# Fitting a helical minibinder to a Streptomyces carrier domain

The starting design is an 85-residue minibinder that lays its first and third helices against a carrier domain-containing protein from Streptomyces.

Target sequence: MEPNEVSTESTESPESTHDEQMAGRLASATPEEREDLLRDLVLRRSREILERPELDEDGNFLENGLSSLNALQLSKTLMGDTGVEAPLVAIVEHPTPTLLGKYLAEAYEVEAE

Starting design: SLDRSEYFRRRQEIFRRLFRVFQNGEIDEEAVRRLERDFEDFAREGYPLFPDADEDDEDYELWRFLIPQIRRMIDVLRRRLRRAR

Predicted structure:
């Protein structure tokens, strides 16, 4: 369709571009699409931060190496990606990508008010 | 100056215990009280390990930032205990 806007997915830092892309995608998504996007986002970020590419969407963060340090990193990264509050307590209460993605989707709806 | 690596191991131990208490559907009051006591000791013992740390010390920033977050988690658990009663 428009191959030109993807001239080359650069090897530049993915973090420098993800905020704009994710924010726009979340804003234009339906509630169901938003939950899926957020679950997939959490899964991708968790795999990166925990260094566990085998983590699946129902994998428990603690069982997959979550520490206080990388939990804080995950918290900061998700807040930057989504604009939604994701403190450590939210991560602990929703300890899988599926659960945390659902929390973020619900929180996104509330904060949009 | 004390052994920071041992302190960081204790930090992870407390975090892991706290995480597991949150995952349980049934909140054990004795487990929460013991965890709170161990956290208070941990927080108190860590303060002297960073007496000369400045804001550029990454370990100091993490310690300083994590303490209130962990305390908030414990406060949530305590509120849940009151509601369960």
């Amino acid at each position: 369709m428009e191959p030109n806007e993807v001239s080359t997915e650069s090897t530049e830092s993915p973090e420098s571009t993800h905020d704009e892309q994710m924010a726009g995608r979340l804003a234009s998504a339906t509630p169901e699409e938003r939950e899926d996007l957020l679950r997939d986002l959490v899964l991708r970020r968790s795999r990166e931060i925990l260094e566990r590419p085998e983590l699946d969407e129902d994998g428990n963060f603690l069982e997959n190496g979550l520490s206080s340090l990388n939990a804080l990193q995950l918290s900061k990264t998700l807040m930057g990606d989504t604009g939604v509050e994701a403190p450590l307590v939210a991560i602990v209460e929703h300890p899988t990508p599926t659960l945390l993605g659902k929390y973020l989707a619900e929180a996104y709806e509330v904060e949009a008010e | 100056s004390l052994d920071r690596s041992e302190y960081f191991r204790r930090r992870q131990e407390i975090f892991r215990r706290l995480f597991r208490v949150f995952q349980n559907g049934e909140i054990d009051e004795e487990a929460v009280r013991r965890l709170e006591r161990d956290f208070e000791d941990f927080a108190r013992e860590g303060y002297p390990l960073f007496p000369d740390a400045d804001e550029d010390d990454e370990d100091y920033e993490l310690w300083r930032f994590l303490i209130p977050q962990i305390r908030r988690m414990i406060d949530v658990l305590r509120r849940r205990l009151r509601r369960a009663r």

From helix 1, F15, F19 and F22 cover a surface that includes target L62, L66 and V92, while R11 and Q12 hydrogen-bond around target S68. Helix 3 runs from target L69 past target L88 to target E93.

Every structure and binding effect here is a computer prediction, with nothing measured. Each step is compared with the incumbent, the best design so far. Residues belong to the binder unless labelled as the target's.

## The surface around target S68

Step 1. L66 rests on target S68 and L72, and R80 forms a salt bridge with target E93. True or false: L66M with R80A would boost predicted affinity?

Result: False; it goes down. No reliable bound structure emerges, and either mutation could be responsible.

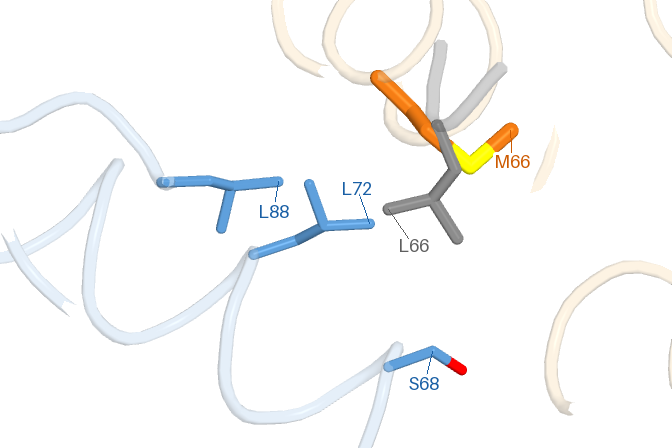
L66M beside target S68, L72 and L88, with the old side chain gray, the new one orange and target residues blue. In every panel, a dashed line is a polar contact in that particular model; only those that persist from model to model count as bonds in the text.

Step 2. Q12 hydrogen-bonds to the backbone of target L66 and S68. Is modelled binding worse or better with Q12I?

Result: Worse. The binder's placement becomes uncertain, plausibly because an isoleucine side chain cannot make those bonds.

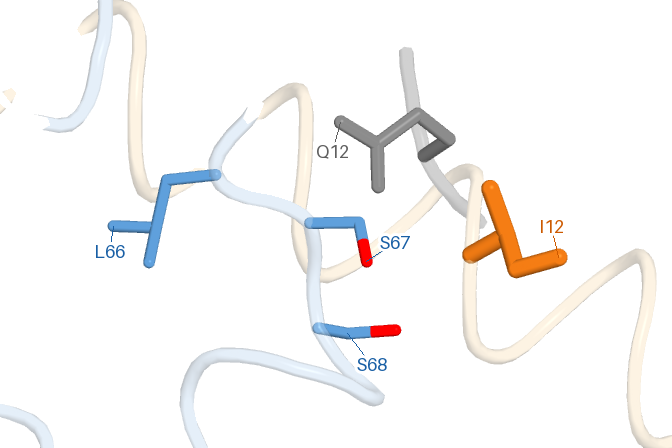
Q12I beside target L66, S67 and S68.

Step 3. F15 lies across target L66, S67, S68 and A71. Had it carried F15Y, would the binder be expected to hold on more firmly?

Result: No, far less firmly. There is no dependable pose to inspect, but the site may lack room or a partner for the added hydroxyl.

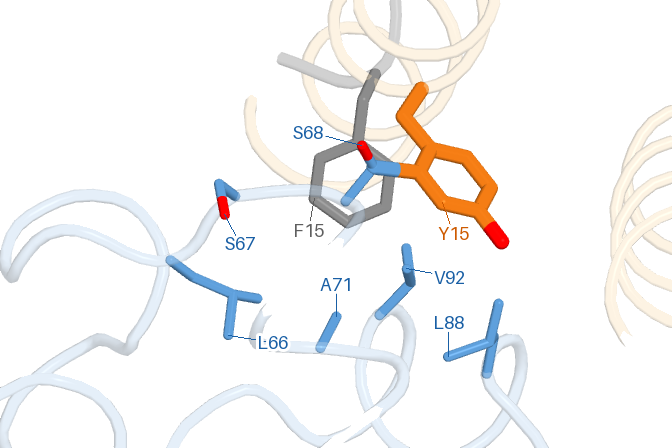
F15Y among target L66, S68, A71 and V92.

Step 4. Along the helix from F15 and its patch, F22 covers target V89, V92 and E93. Is the computed effect of F15L with F22L on affinity positive, negative or null?

Result: Strongly negative. The complex is poorly defined; two leucines probably cannot fill the space of two rings.

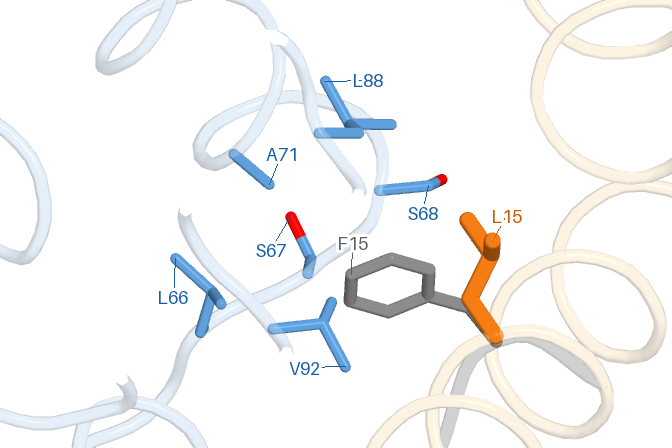
F15L, overlaid on the earlier pose, near target L66, S68 and A71.

## Helix 3 and the far end of helix 1

Step 5. R72 leans on target P87, and R80 pairs with target E93. Would swapping the incumbent for the variant with R72V and R80D improve our hit?

Result: No, a predicted setback. The geometry is unresolved, though an aspartate might repel target E93.

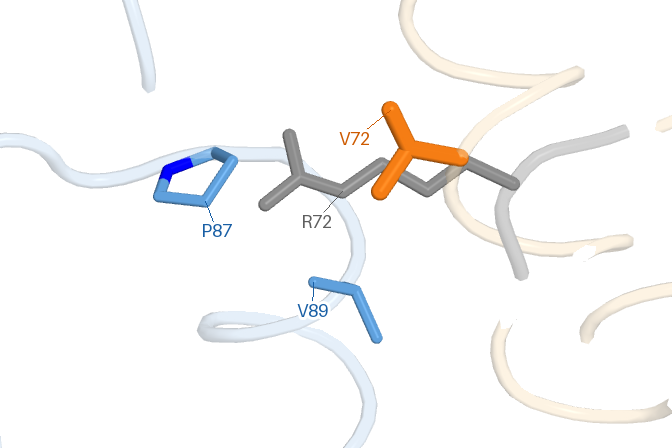
R72V beside target P87 and V89.

Step 6. Q23 grazes target N60, L62 and P95, while R80 has its salt bridge. Good or bad for predicted binding: Q23I with R80P?

Result: Very bad. No convincing pose appears. Proline may disrupt helix 3, though its effect is not isolated.

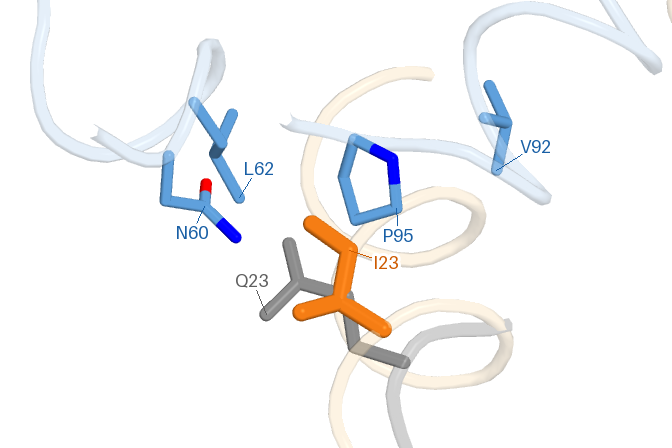
Q23I, overlaid on the earlier pose, near target N60, L62 and P95.

Step 7. M73 sits on target V89 and V92, and Q23 skims the rim. True or false: Q23H with M73F would raise computed affinity?

Result: False; it falls sharply. The binder cannot be placed with confidence. A rigid ring may fit badly where methionine can bend, but the histidine could also contribute.

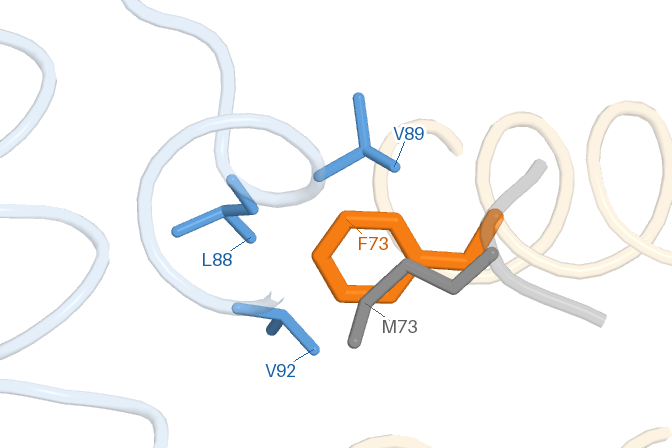
M73F beside target L88, V89 and V92.

Step 8. On helix 3, L62 touches target L69 and V76 touches target V89. Is predicted binding worse or better with L62D and V76T?

Result: Far better, and both mutations enter the incumbent. D62 and T76 keep the same partners, while R80 loses its packing against target E93 but retains the salt bridge. These contacts do not explain the gain; perhaps polar groups suit the edges of the interface.

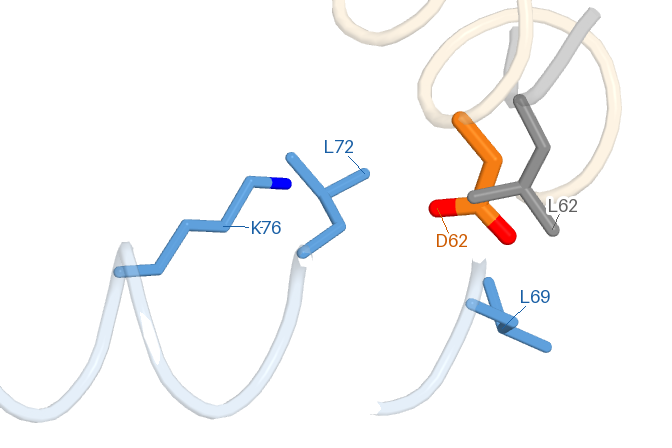
L62D beside target L69, L72 and K76.

## The backbone at target S68 and L88

Step 9. Q12 touches target S67 and bonds to the backbone of target S68; R80 pairs with target E93. Had it carried Q12R and R80H, would the modelled binder grip more firmly?

Result: No, far less firmly. R12 finds no lasting partner, H80 only brushes target E93, and F15 loses target V92. Giving up polar links at both ends is the likely cost.

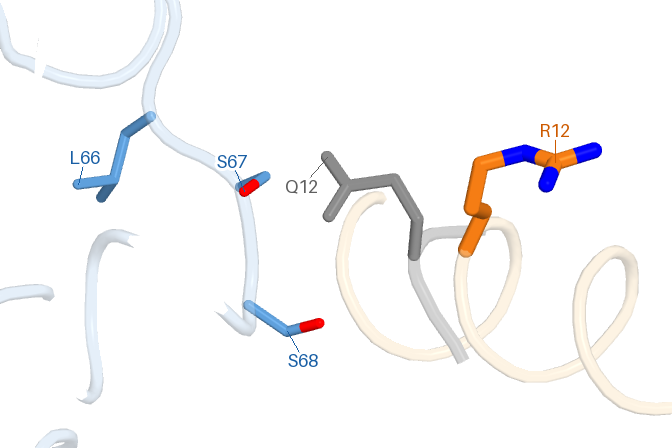
Q12R beside target L66, S67 and S68.

Step 10. Q69, midway along helix 3, nestles against target P87 and L88, hydrogen-bonding to the latter's backbone. Is the predicted effect of Q69W positive, negative or null?

Result: Strongly negative. No trustworthy pose remains, perhaps because tryptophan is too bulky to reproduce that bond.

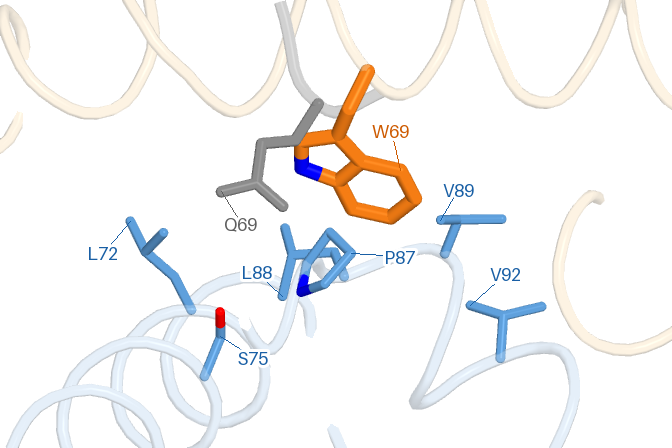
Q69W among target L72, P87, L88 and V92.

Step 11. Q12 still meets target S67 and the backbone of target S68. Would trading the incumbent for the Q12E variant improve our hit?

Result: Yes, a predicted improvement, and Q12E is carried forward. E12 presses against target S68 and hydrogen-bonds to both its backbone and its side chain. Glutamate keeps glutamine's reach but offers two accepting oxygens, which probably suits this site as isoleucine and arginine cannot.

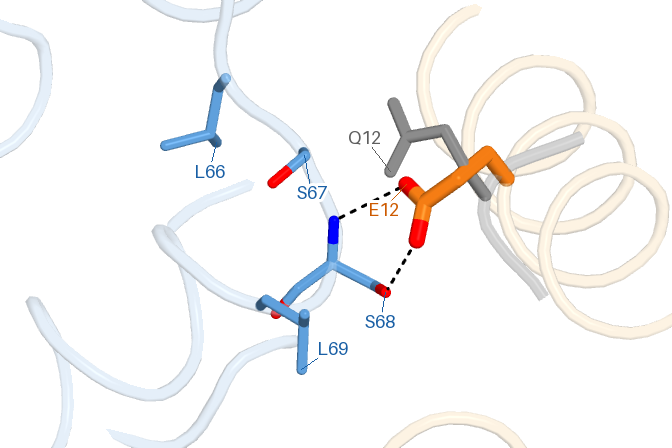
Q12E beside target S67, S68 and L69.

Step 12. R11 bonds to target S68 and touches target L69; Q23 now bonds to target N60. Good or bad for computed binding: R11Q with Q23A?

Result: Bad. Q11 keeps the hydrogen bond without the packing, and A23 makes no stable contact. Either loss could matter.

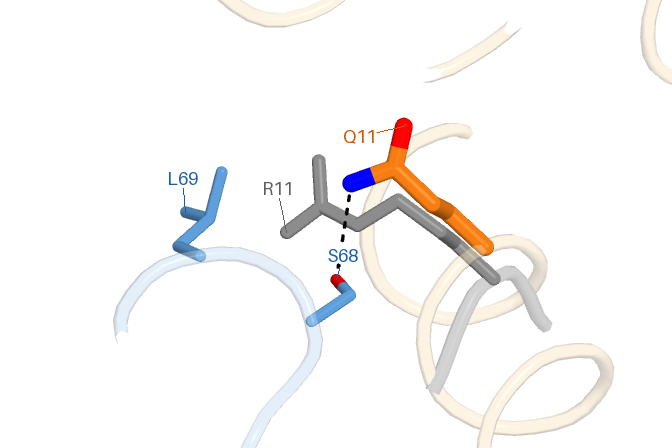
R11Q beside target S68 and L69.

## The nonpolar surface around target L72 and V92

Step 13. L66 fits against target S68 and L72. True or false: L66F would boost predicted affinity?

Result: False; it drops steeply. F66 loses target L72 and E12 loses its packing on target S68, although D62 gains a salt bridge to target K76. The ring seems to shift its neighbours.

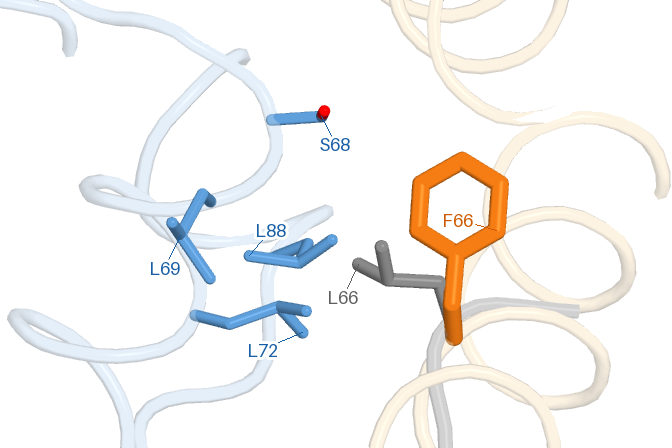
L66F among target S68, L69, L72 and L88.

Step 14. F19 spans target F61, L62, L66, V92 and P95, while R11 meets target S68 and L69. Is modelled binding worse or better with R11K and F19L?

Result: Far worse. L19 reaches only target L62 and V92, and K11 hardly meets target S68. Q23 gains target L62, but F15, D62 and L66 each lose packing. The shorter side chains may loosen the whole face.

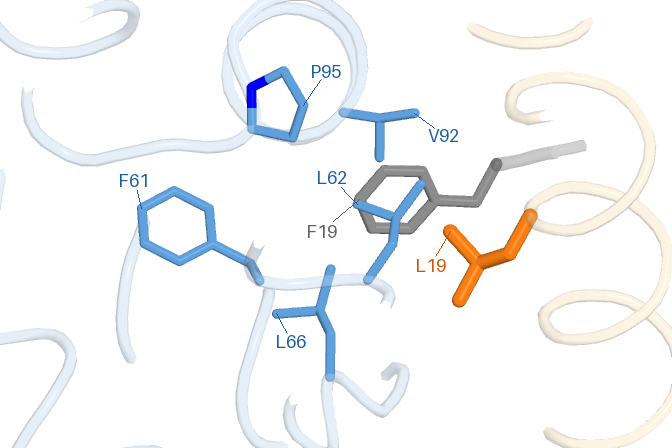
F19L among target F61, L62, L66, V92 and P95.

Step 15. Q69 retains its hold on target P87 and L88. Had Q69W come with E12 already in place, would the binder be expected to hold on more firmly?

Result: No, again far less firmly. W69 touches target L88 and V92 without the backbone bond, and E12, F15 and R72 lose packing. Nonpolar bulk appears a poor substitute for that bond.

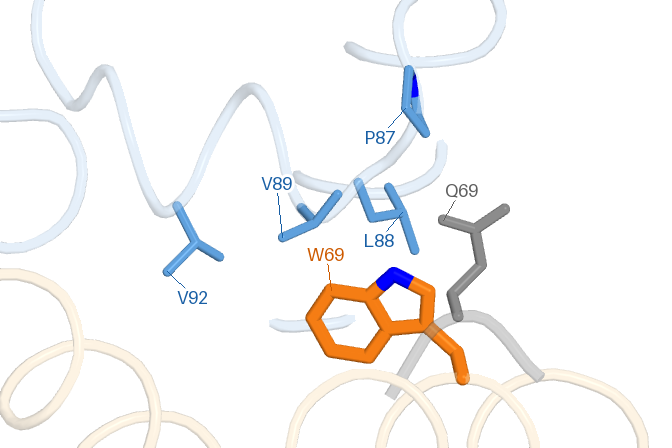
Q69W beside target P87, L88, V89 and V92.

Step 16. F22 covers target V89, V92 and E93. Is the computed effect of F22R on affinity positive, negative or null?

Result: Strongly negative. R22 merely grazes target E93. F15 gains target L88, but R72 and T76 lose their packing around target V89. An opposite charge nearby apparently cannot compensate for uncovering the valines.

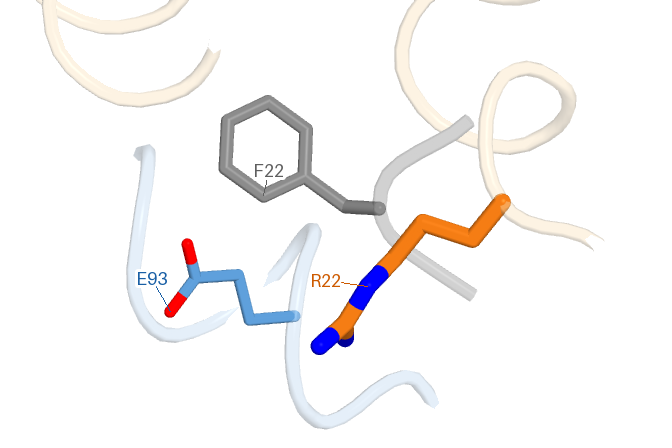
F22R near target E93, with the old binder overlaid on the new pose.

Step 17. L66 still lies on target S68 and L72. Would replacing the incumbent with the L66Y variant improve our hit?

Result: No, a large predicted setback. Y66 keeps both partners and adds target L88, but R11, E12 and D62 lose packing around target S68 and L69. As with phenylalanine, the ring probably fits at its neighbours' expense.

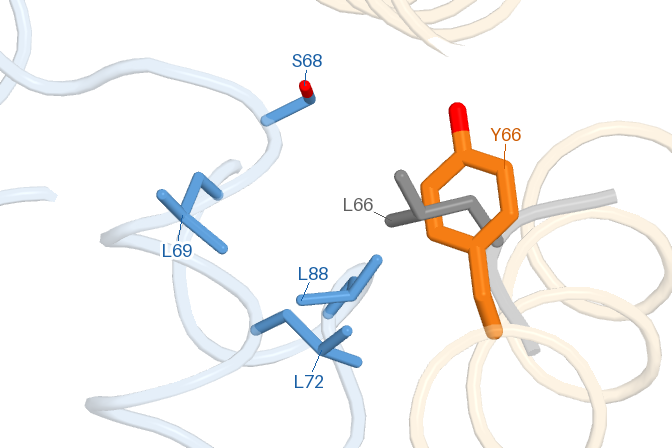
L66Y among target S68, L69, L72 and L88.

## The rim of the interface

Step 18. P51, in a loop, has no regular target partner, and R80 now only brushes target E93. Good or bad for predicted binding: P51A with R80K?

Result: Good, and both join the incumbent. K80 forms a salt bridge with target E93, while A51 still lacks a partner. The restored charge pair is a plausible cause, though the loop mutation may help indirectly.

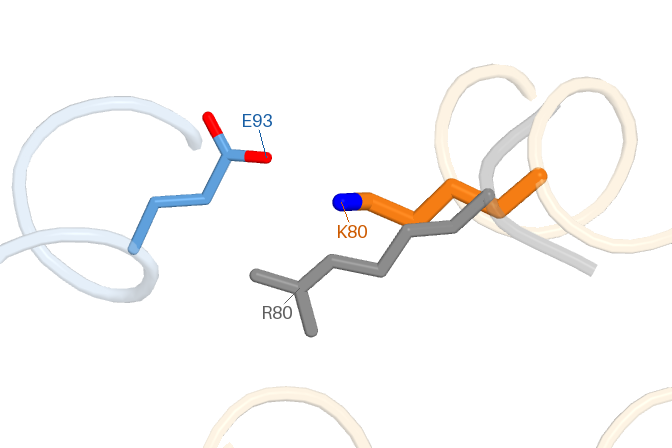
R80K beside target E93.

Step 19. R16 skims target L62, and I67 on helix 3 makes no lasting target contact. True or false: R16Q with I67V would raise computed affinity?

Result: False; it stays about level, so the incumbent stands. Q16 bonds to the backbone of target L66 and E12 gains target S67. A new hydrogen bond may simply replace one made with water.

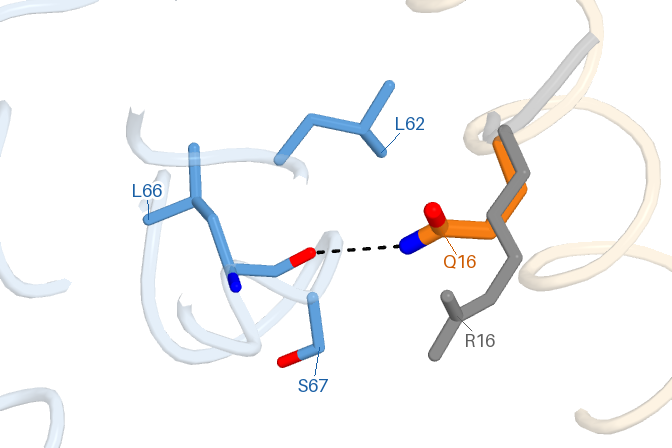
R16Q beside target L62, L66 and S67.

## The whole interface

The best design is the one from step 18. It carries Q12E, P51A, L62D, V76T and R80K, and is predicted to bind far better than the start, through a confidently modelled interface.

Final design: SLDRSEYFRRREEIFRRLFRVFQNGEIDEEAVRRLERDFEDFAREGYPLFADADEDDEDYEDWRFLIPQIRRMIDTLRRKLRRAR

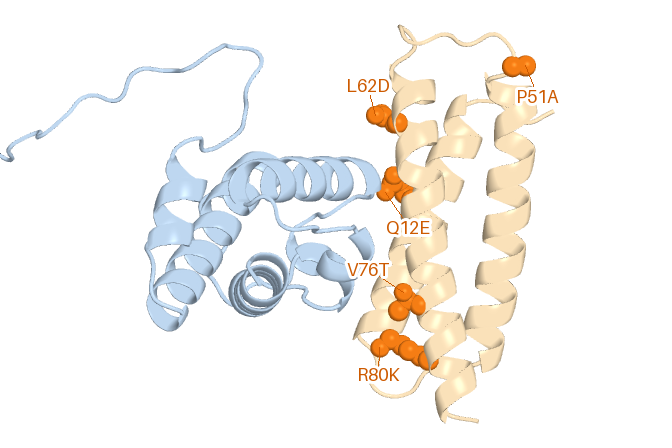
The final complex, with the target pale blue, the binder pale orange and side chains that differ from the start as orange spheres.

What does this target want? The predictions favor phenylalanines at binder positions 15, 19 and 22 over its nonpolar surface, with leucine at 66 and methionine at 73 alongside. They favor well-placed hydrogen bonds, from E12 and R11 to target S68 and from Q69 to the backbone of target L88. At the edges, they favor D62 with T76, and a lysine at 80 facing target E93, though that evidence comes from paired mutations.

They disfavor aromatic rings at 66, tryptophan at 69, tyrosine at 15, arginine at 22 and isoleucine at 12, along with the variants that shrink helix 1's phenylalanines to leucine.